A minibinder against bacterial ThiS

Target, the thiamine biosynthesis protein ThiS: MDNRRRIMNITLNGKEKEIAENTSVENLVNELKLKDTPIVAEISGKIIKPENYSSAILEEGNIVELIRFVGGG

Starting binder, 93 residues: EPVEPVEIDEEYKSYADSVEEVEGGRVKVTLRNHTLYLYRIKNNFVIDFAGRRFTFKSSKIPLKNAKKLVDIYEAGLLPEEDAVVETVGEEEQ

Co-folded model of the target and the binder:
């Protein structure tokens, strides 16, 4: 068997979210329609640089925060 | 506008190497050889860091937010201008 759906749980900005196994940070950002938004991704306390989004694979229980800086003036 | 002290998040106290109240109602935090000043103005939580001002809507986790800014700075991703800091995705922010 396995063969349940290959789903795992992460925390995204304080809320649980189900995602597919082998989801990268890049996949998550694209799914949330943020690819054209300057953001910073943090996974379980570690900053992921944009050049590493596609190779940064999310794991069960990861705590993910997506952070945006909005200019004040 | 009066500056008010920020209440330190005891859960994250170990992130800081030192925490000291200083004049003007600010809290001076030293974290991994970086200095930050944390305070409140009206309904805003503010961190002055690296010559810039970062505004947060919530002051419930001031040391955790200070650590985030330091981590972002060391990664080379901190904006070079004042900014409001928001979390994004499925939430209103």
């Amino acid at each position: 068997m396995d063969n349940r759906r290959r789903i795992m749980n992460i925390t995204l900005n304080g809320k649980e979210k189900e995602i597919a196994e082998n989801t990268s940070v890049e996949n998550l950002v694209n799914e949330l329609k943020l690819k054209d938004t300057p953001i910073v991704a943090e996974i379980s306390g570690k900053i992921i640089k944009p050049e590493n989004y596609s190779s940064a694979i999310l794991e069960e229980g990861n705590i993910v925060e997506l952070i945006r800086f909005v200019g004040g003036g | 506008e009066p500056v008010e002290p920020v209440e330190i998040d005891e859960e994250y106290k170990s992130y800081a190497d030192s925490v000291e109240e200083v004049e003007g109602g600010r809290v001076k935090v030293t974290l991994r050889n970086h200095t930050l000043y944390l305070y409140r103005i009206k309904n805003n939580f503010v961190i002055d860091f690296a010559g810039r001002r970062f505004t947060f809507k919530s002051s419930k986790i001031p040391l955790k937010n200070a650590k985030k800014l330091v981590d972002i700075y060391e990664a080379g991703l901190l904006p070079e201008e004042d900014a409001v800091v928001e979390t994004v995705g499925e939430e209103e922010q």

The site centers on the target's strand from E65 to G71, with V40, E42 and I47 alongside. The binder lays a helix across this surface and pairs its own last strand with the target's, making backbone hydrogen bonds from V84, E86 and V88. All structures and outcomes here come from computation, not experiment. Each mutant is compared with the working design, the best so far, and residues are the binder's unless marked as the target's.

1. The interface after F54I+I72R+D82T is predicted to be far less stable. R72 gains a salt bridge to target E42, but gives up the isoleucine's contact with target F69, from which L69 also withdraws. A charge in this hydrophobic patch is the likely cost, though the mutations are not separated.

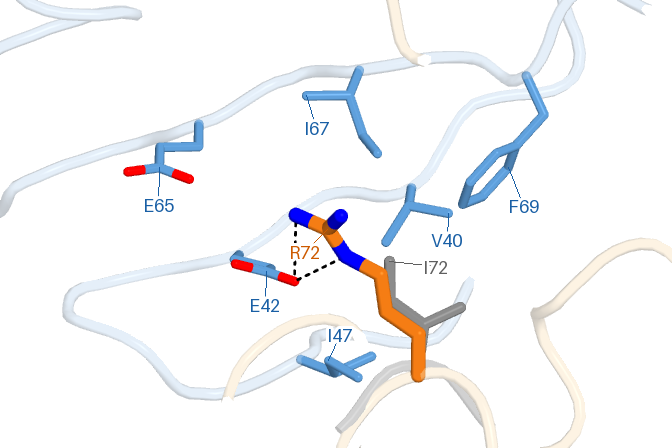
I72R beside target V40, E42, I47 and F69, with the old side chain gray, the new one orange and target residues blue. Here and below, any dashes link polar atoms that lie close in one sampled model; the text follows the consensus of the predictions, so the two can differ.

2. After D71I+A83L+T87Y, the modelled binder holds on about as tightly as the starting design, which we keep. I71 removes a like charge beside target E42, L83 reaches target V70, and Y87 packs against target N13 and I67. Contacts lost by L69 and I72 may offset these gains.

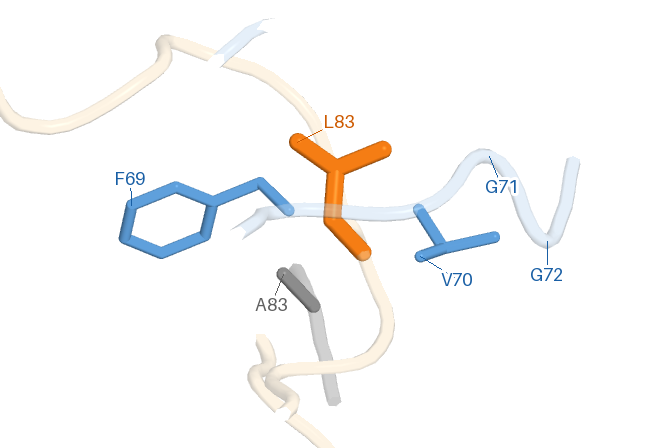
A83L near target F69, V70 and G71.

3. Mutant K67E+D71Y+L77F shows diminished predicted binding. Y71 only grazes target I47, where the aspartate packed, and A75 loses it too. F77 keeps target K49 and P50 but leaves V40. The rings seem to fit less closely than the smaller residues they replace.

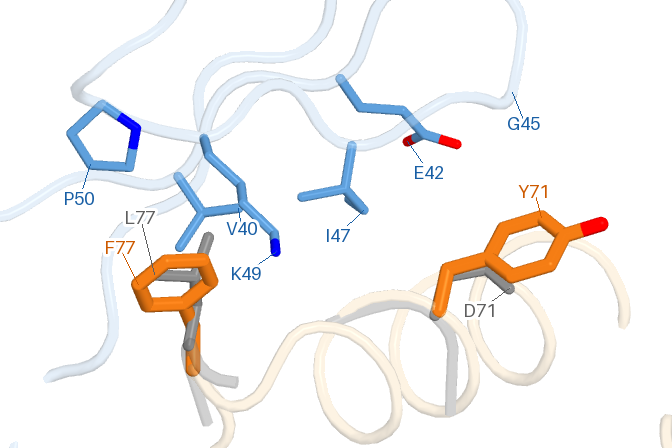
L77F and D71Y around target V40, I47, K49 and P50.

4. The computed effect of D71E+I72Y+E86D on binding is neutral, so the working design stands. Y72 keeps the isoleucine's hydrophobic partners and hydrogen-bonds to target E42, while E71 loosens from target I47. D86, though shorter, retains both backbone pairing and the salt bridge with target R68.

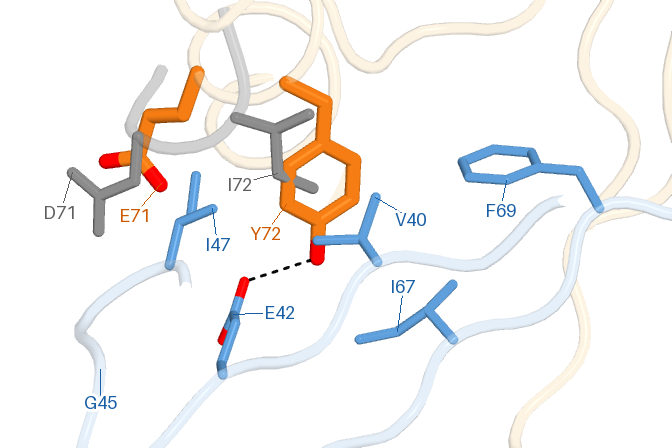
I72Y and D71E near target V40, E42, I47 and F69.

5. H34N+K64R+L69F also proves neutral in the prediction and is set aside. R64 preserves the salt bridge to target E65, and the binder's new F69 packs on target F69 as the leucine did, although I72 loses that contact. Position 34 has no steady target contact.

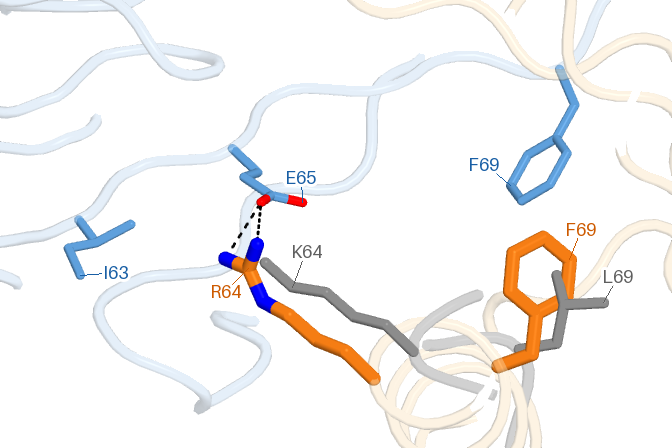
K64R and L69F with target E65 and F69.

6. The interface after L69V+L77W+E91Q is predicted to be less stable. V69 no longer reaches target F69. W77 swaps target K49 and P50 for P38 and F69, while L78 comes off that same ring, perhaps crowded out by the indole.

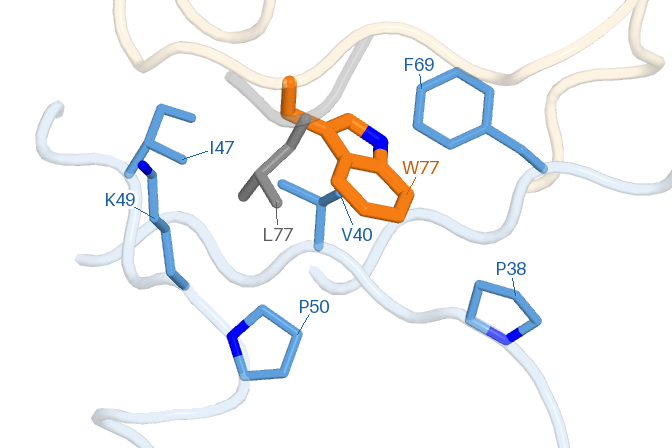
L77W among target P38, V40, K49, P50 and F69.

7. After K68Y+P79R+E86D, the binder is expected to hold on more loosely. Y68 trades the salt bridge with target E65 for a hydrogen bond and packing. R79 leaves target F69 for P38, and F54 and L69 lose the ring too. D86 keeps its partner, so the thinner cover on target F69 is the likelier cause.

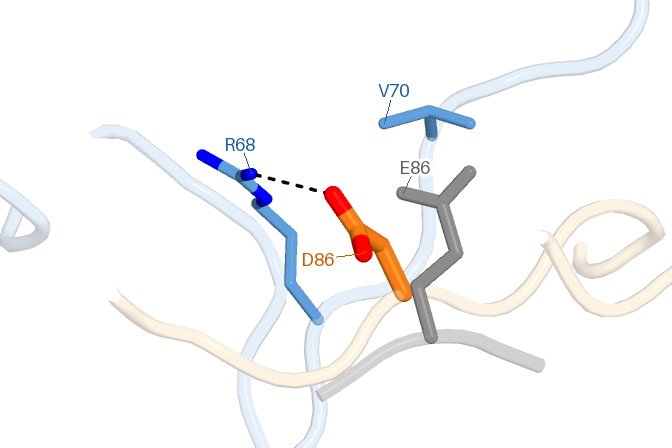
E86D beside target R68 and V70.

8. With D82T+A83L+E91K, computed binding is diminished. L83 extends to target V70 and G71, but L69 loses target F69 and I72 loses target I47. Mutant 2 loses the same contacts without penalty, so they do not readily explain this result.

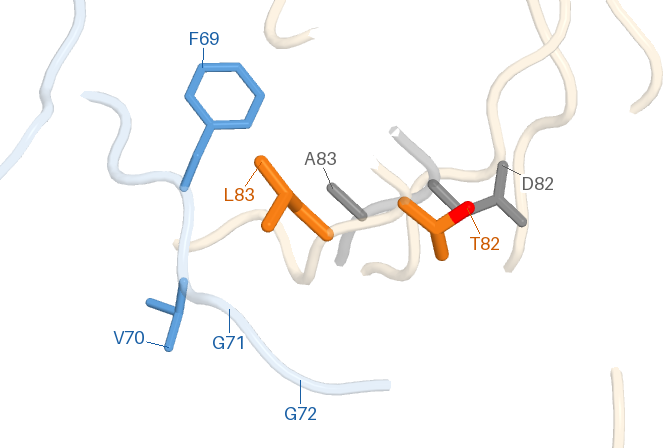
A83L and D82T along target F69 to G72.

9. The predicted effect of L77I+D82N+E91D is neutral, and it is not carried forward. I77 retains target V40 and P50, releasing K49, and N82 remains peripheral. An aliphatic side chain of the same size appears acceptable at 77.

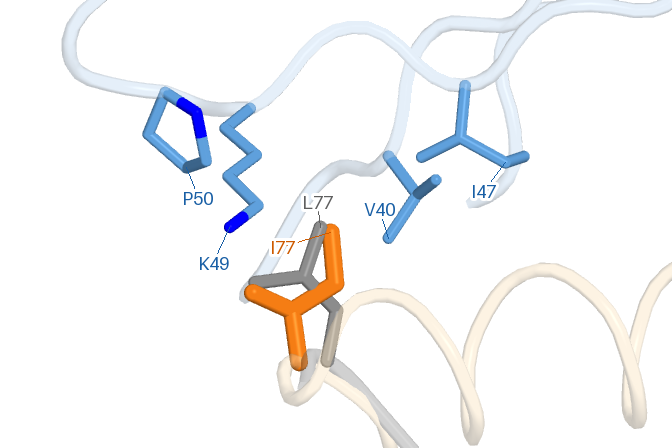
L77I with target V40, K49 and P50.

10. I72L+L77W+E91K is detrimental to modelled binding. L72 keeps the isoleucine's partners, but W77 packs only on target K49. D71 and A75 come away from target I47, and L78 from target F69, suggesting again that bulk at 77 unsettles its neighbors.

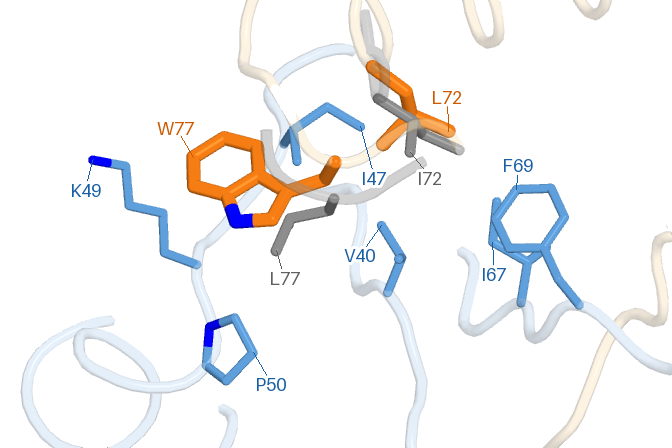
I72L and L77W around target V40, I47, K49 and F69.

11. The interface after N43D+D82N+A83K is predicted to be as stable as before, leaving the working design unchanged. K83 packs on target F69 as the alanine did, presumably through its aliphatic stem. N82 merely brushes the target's glycine tail, and D43 makes no lasting contact.

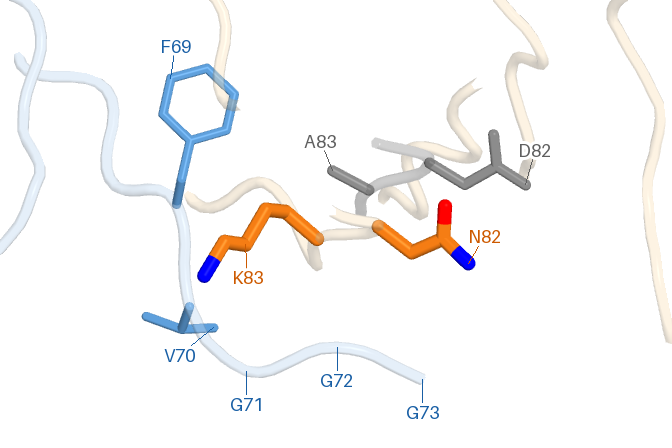
A83K and D82N beside target F69 and G71 to G73.

12. After Y15D+N43G+A75N, the binder is expected to hold on about as tightly, and we keep the original. Positions 15 and 43 lie outside the interface. N75 keeps target I47 and adds K49, while I72 loses target I47. This end of the helix seems to accept a small polar group.

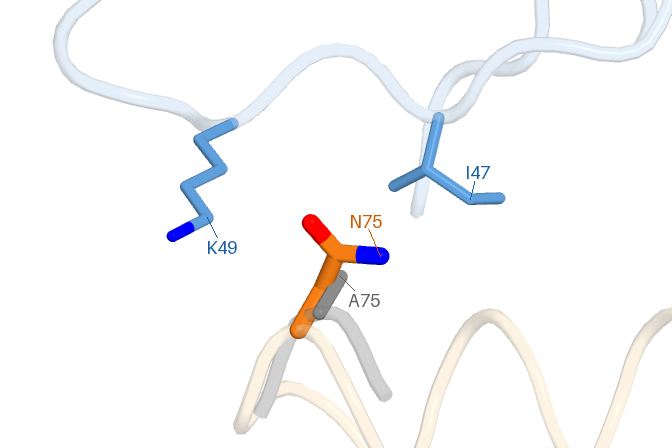
A75N next to target I47 and K49.

13. Mutant K68L+V85F+E92L shows enhanced predicted binding and becomes the working design. L68 gives up the salt bridge to target E65 and packs across target E42, E65 and I67, while K67 now pairs with target E42. F85 spans target I67 and F69, where the valine met only F69, and L92 just brushes target K15. Better burial of target I67 plausibly outweighs looser packing by I72 and L77, though no single mutation can be credited.

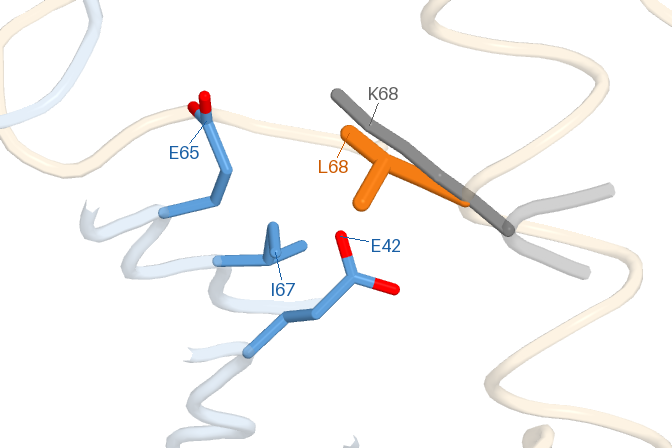
K68L with target E42, E65 and I67.

14. The computed effect of D71A+F85I+Q93E is negative. A71 removes the like charge near target E42 but also the packing against it, and the K67 salt bridge goes too. I85 keeps the ring's partners, probably covering less of them, and L68 loses target E65.

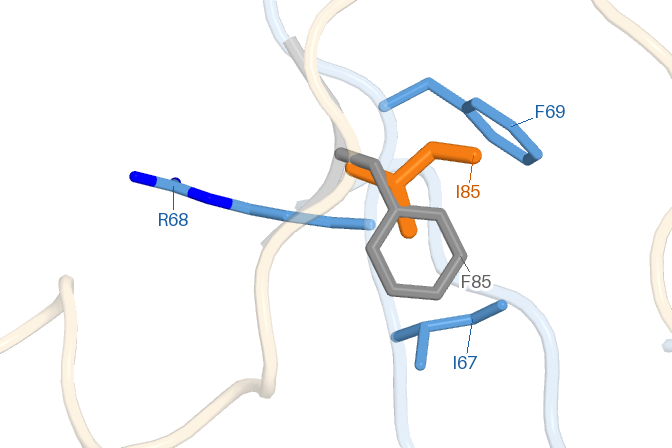
F85I against target I67, R68 and F69.

15. L77Y+V84P+E86N is severely detrimental in the prediction. Proline has no amide hydrogen to donate, and the backbone bond from 84 to target V70 disappears. N86 loses both backbone bonding and the salt bridge with target R68. Y77 gains packing on target V40, K49 and P50, apparently too little to offset the broken strand pairing.

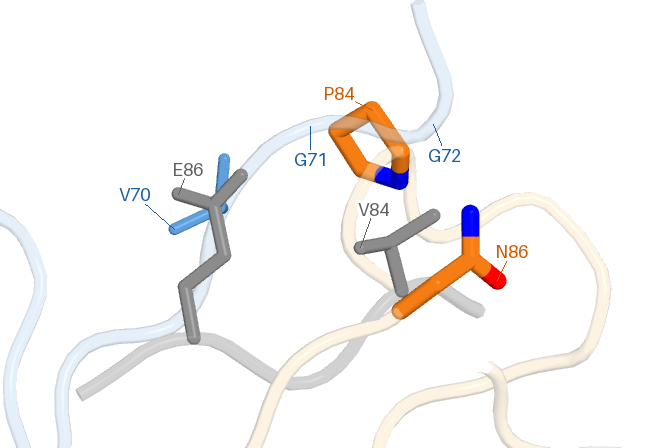
E86N and V84P beside target V70 to G72, with the old binder laid onto the new pose.

16. The interface after A75S+L78A+F85Q is predicted to be much less stable. S75 still meets target I47, but A78 and L69 both lose target F69. Q85 puts a polar amide against target I67 and F69, so this hydrophobic patch is probably left poorly covered.

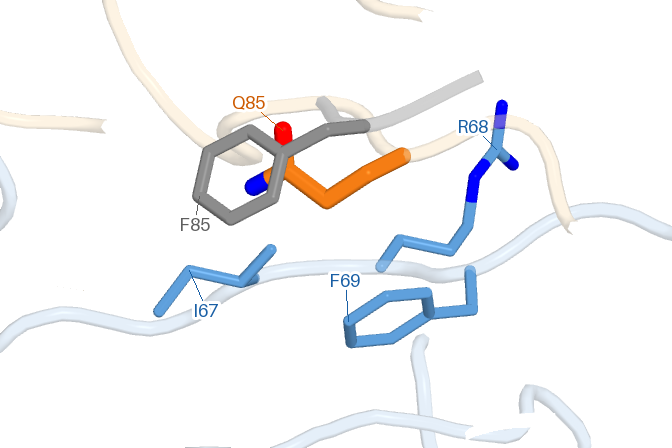
F85Q over target I67, R68 and F69.

17. After V46Y+T87L+L92E, the modelled binder holds on about as tightly as the working design, which stays. L87 packs on target N13 as the threonine did, and Y46 has no steady target contact. Restoring E92 brings no evident penalty, hinting that L92 mattered little in mutant 13.

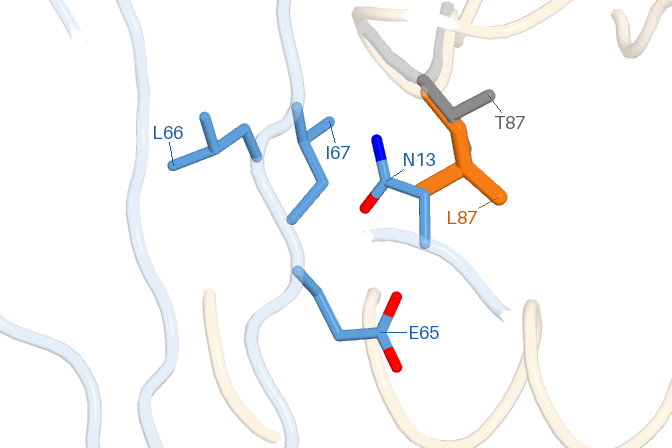
T87L near target N13, E65 and I67.

18. With A83S+T87F+E90D, predicted binding is enhanced, and all three mutations are carried forward. F87 extends from target N13 onto E65 and I67, whereas S83 simply keeps target F69 and D90 makes no steady contact. The ring is the likeliest contributor, but it is not isolated, and Y87 brought no net gain among different mutations in mutant 2.

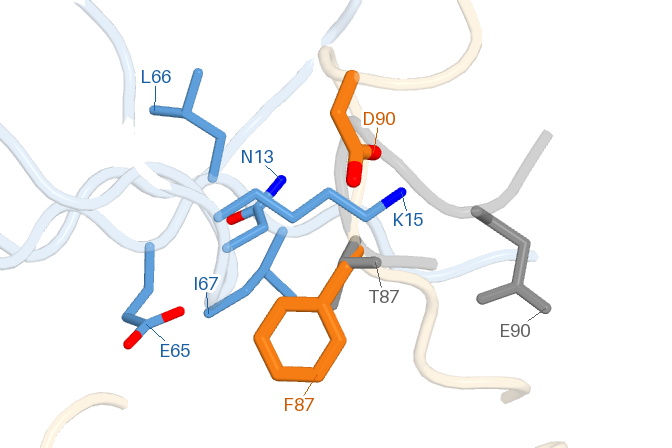
T87F and E90D near target N13, K15, E65 and I67.

19. The computed effect of D71T+L77W+D90L is strongly negative. T71 hydrogen-bonds to target E42, and L90 only skims target N13. W77 moves from target V40 to I47, K49 and P50, while F54, L69 and L78 all lose target F69. That loss likely outweighs the new hydrogen bond.

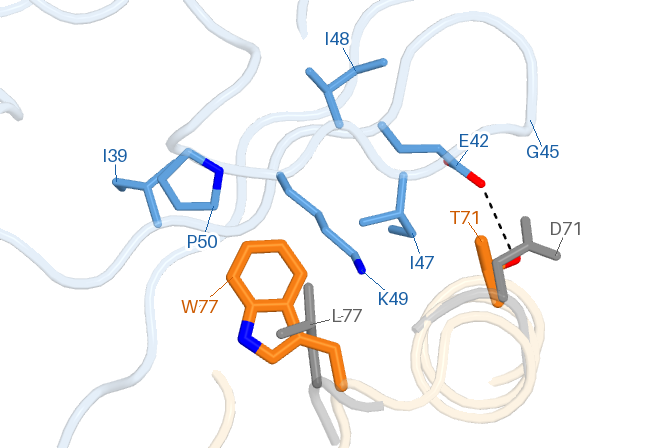
L77W and D71T around target E42, I47, K49 and P50.

The best design overall is mutant 18, which carries K68L+A83S+V85F+T87F+E90D+E92L. It is predicted to bind better than the start, with a confidently modelled interface.

Its sequence: EPVEPVEIDEEYKSYADSVEEVEGGRVKVTLRNHTLYLYRIKNNFVIDFAGRRFTFKSSKIPLKNAKLLVDIYEAGLLPEEDSVFEFVGDELQ

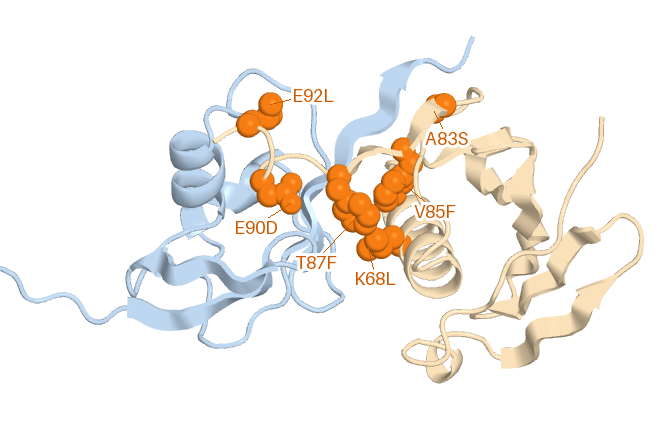
The final complex, with the target pale blue, the binder pale orange and side chains that differ from the start as orange spheres.

The predictions favor a binder that pairs with the target's strand and covers the hydrophobic residues along it. That means intact backbone bonds from 84, 86 and 88 to target V70, R68 and L66, with an acidic side chain at 86 for target R68. Target F69 is best surrounded by the nonpolar F54, L69, I72, L78, P79 and F85, and target I67 by leucine at 68 and phenylalanines at 85 and 87. At the rim, K64 and K67 complement target E65 and E42, while 75 and 83 accept some polarity.

The predictions disfavor proline at 84, arginine at 72 or 79, glutamine at 85, and shortening 69 or 78. Every mutant with an aromatic at 77 fares worse, so leucine or isoleucine is the safer choice there, and removing the like charge at 71 brings no evident gain. These preferences are inferences, since every mutation is tested in company.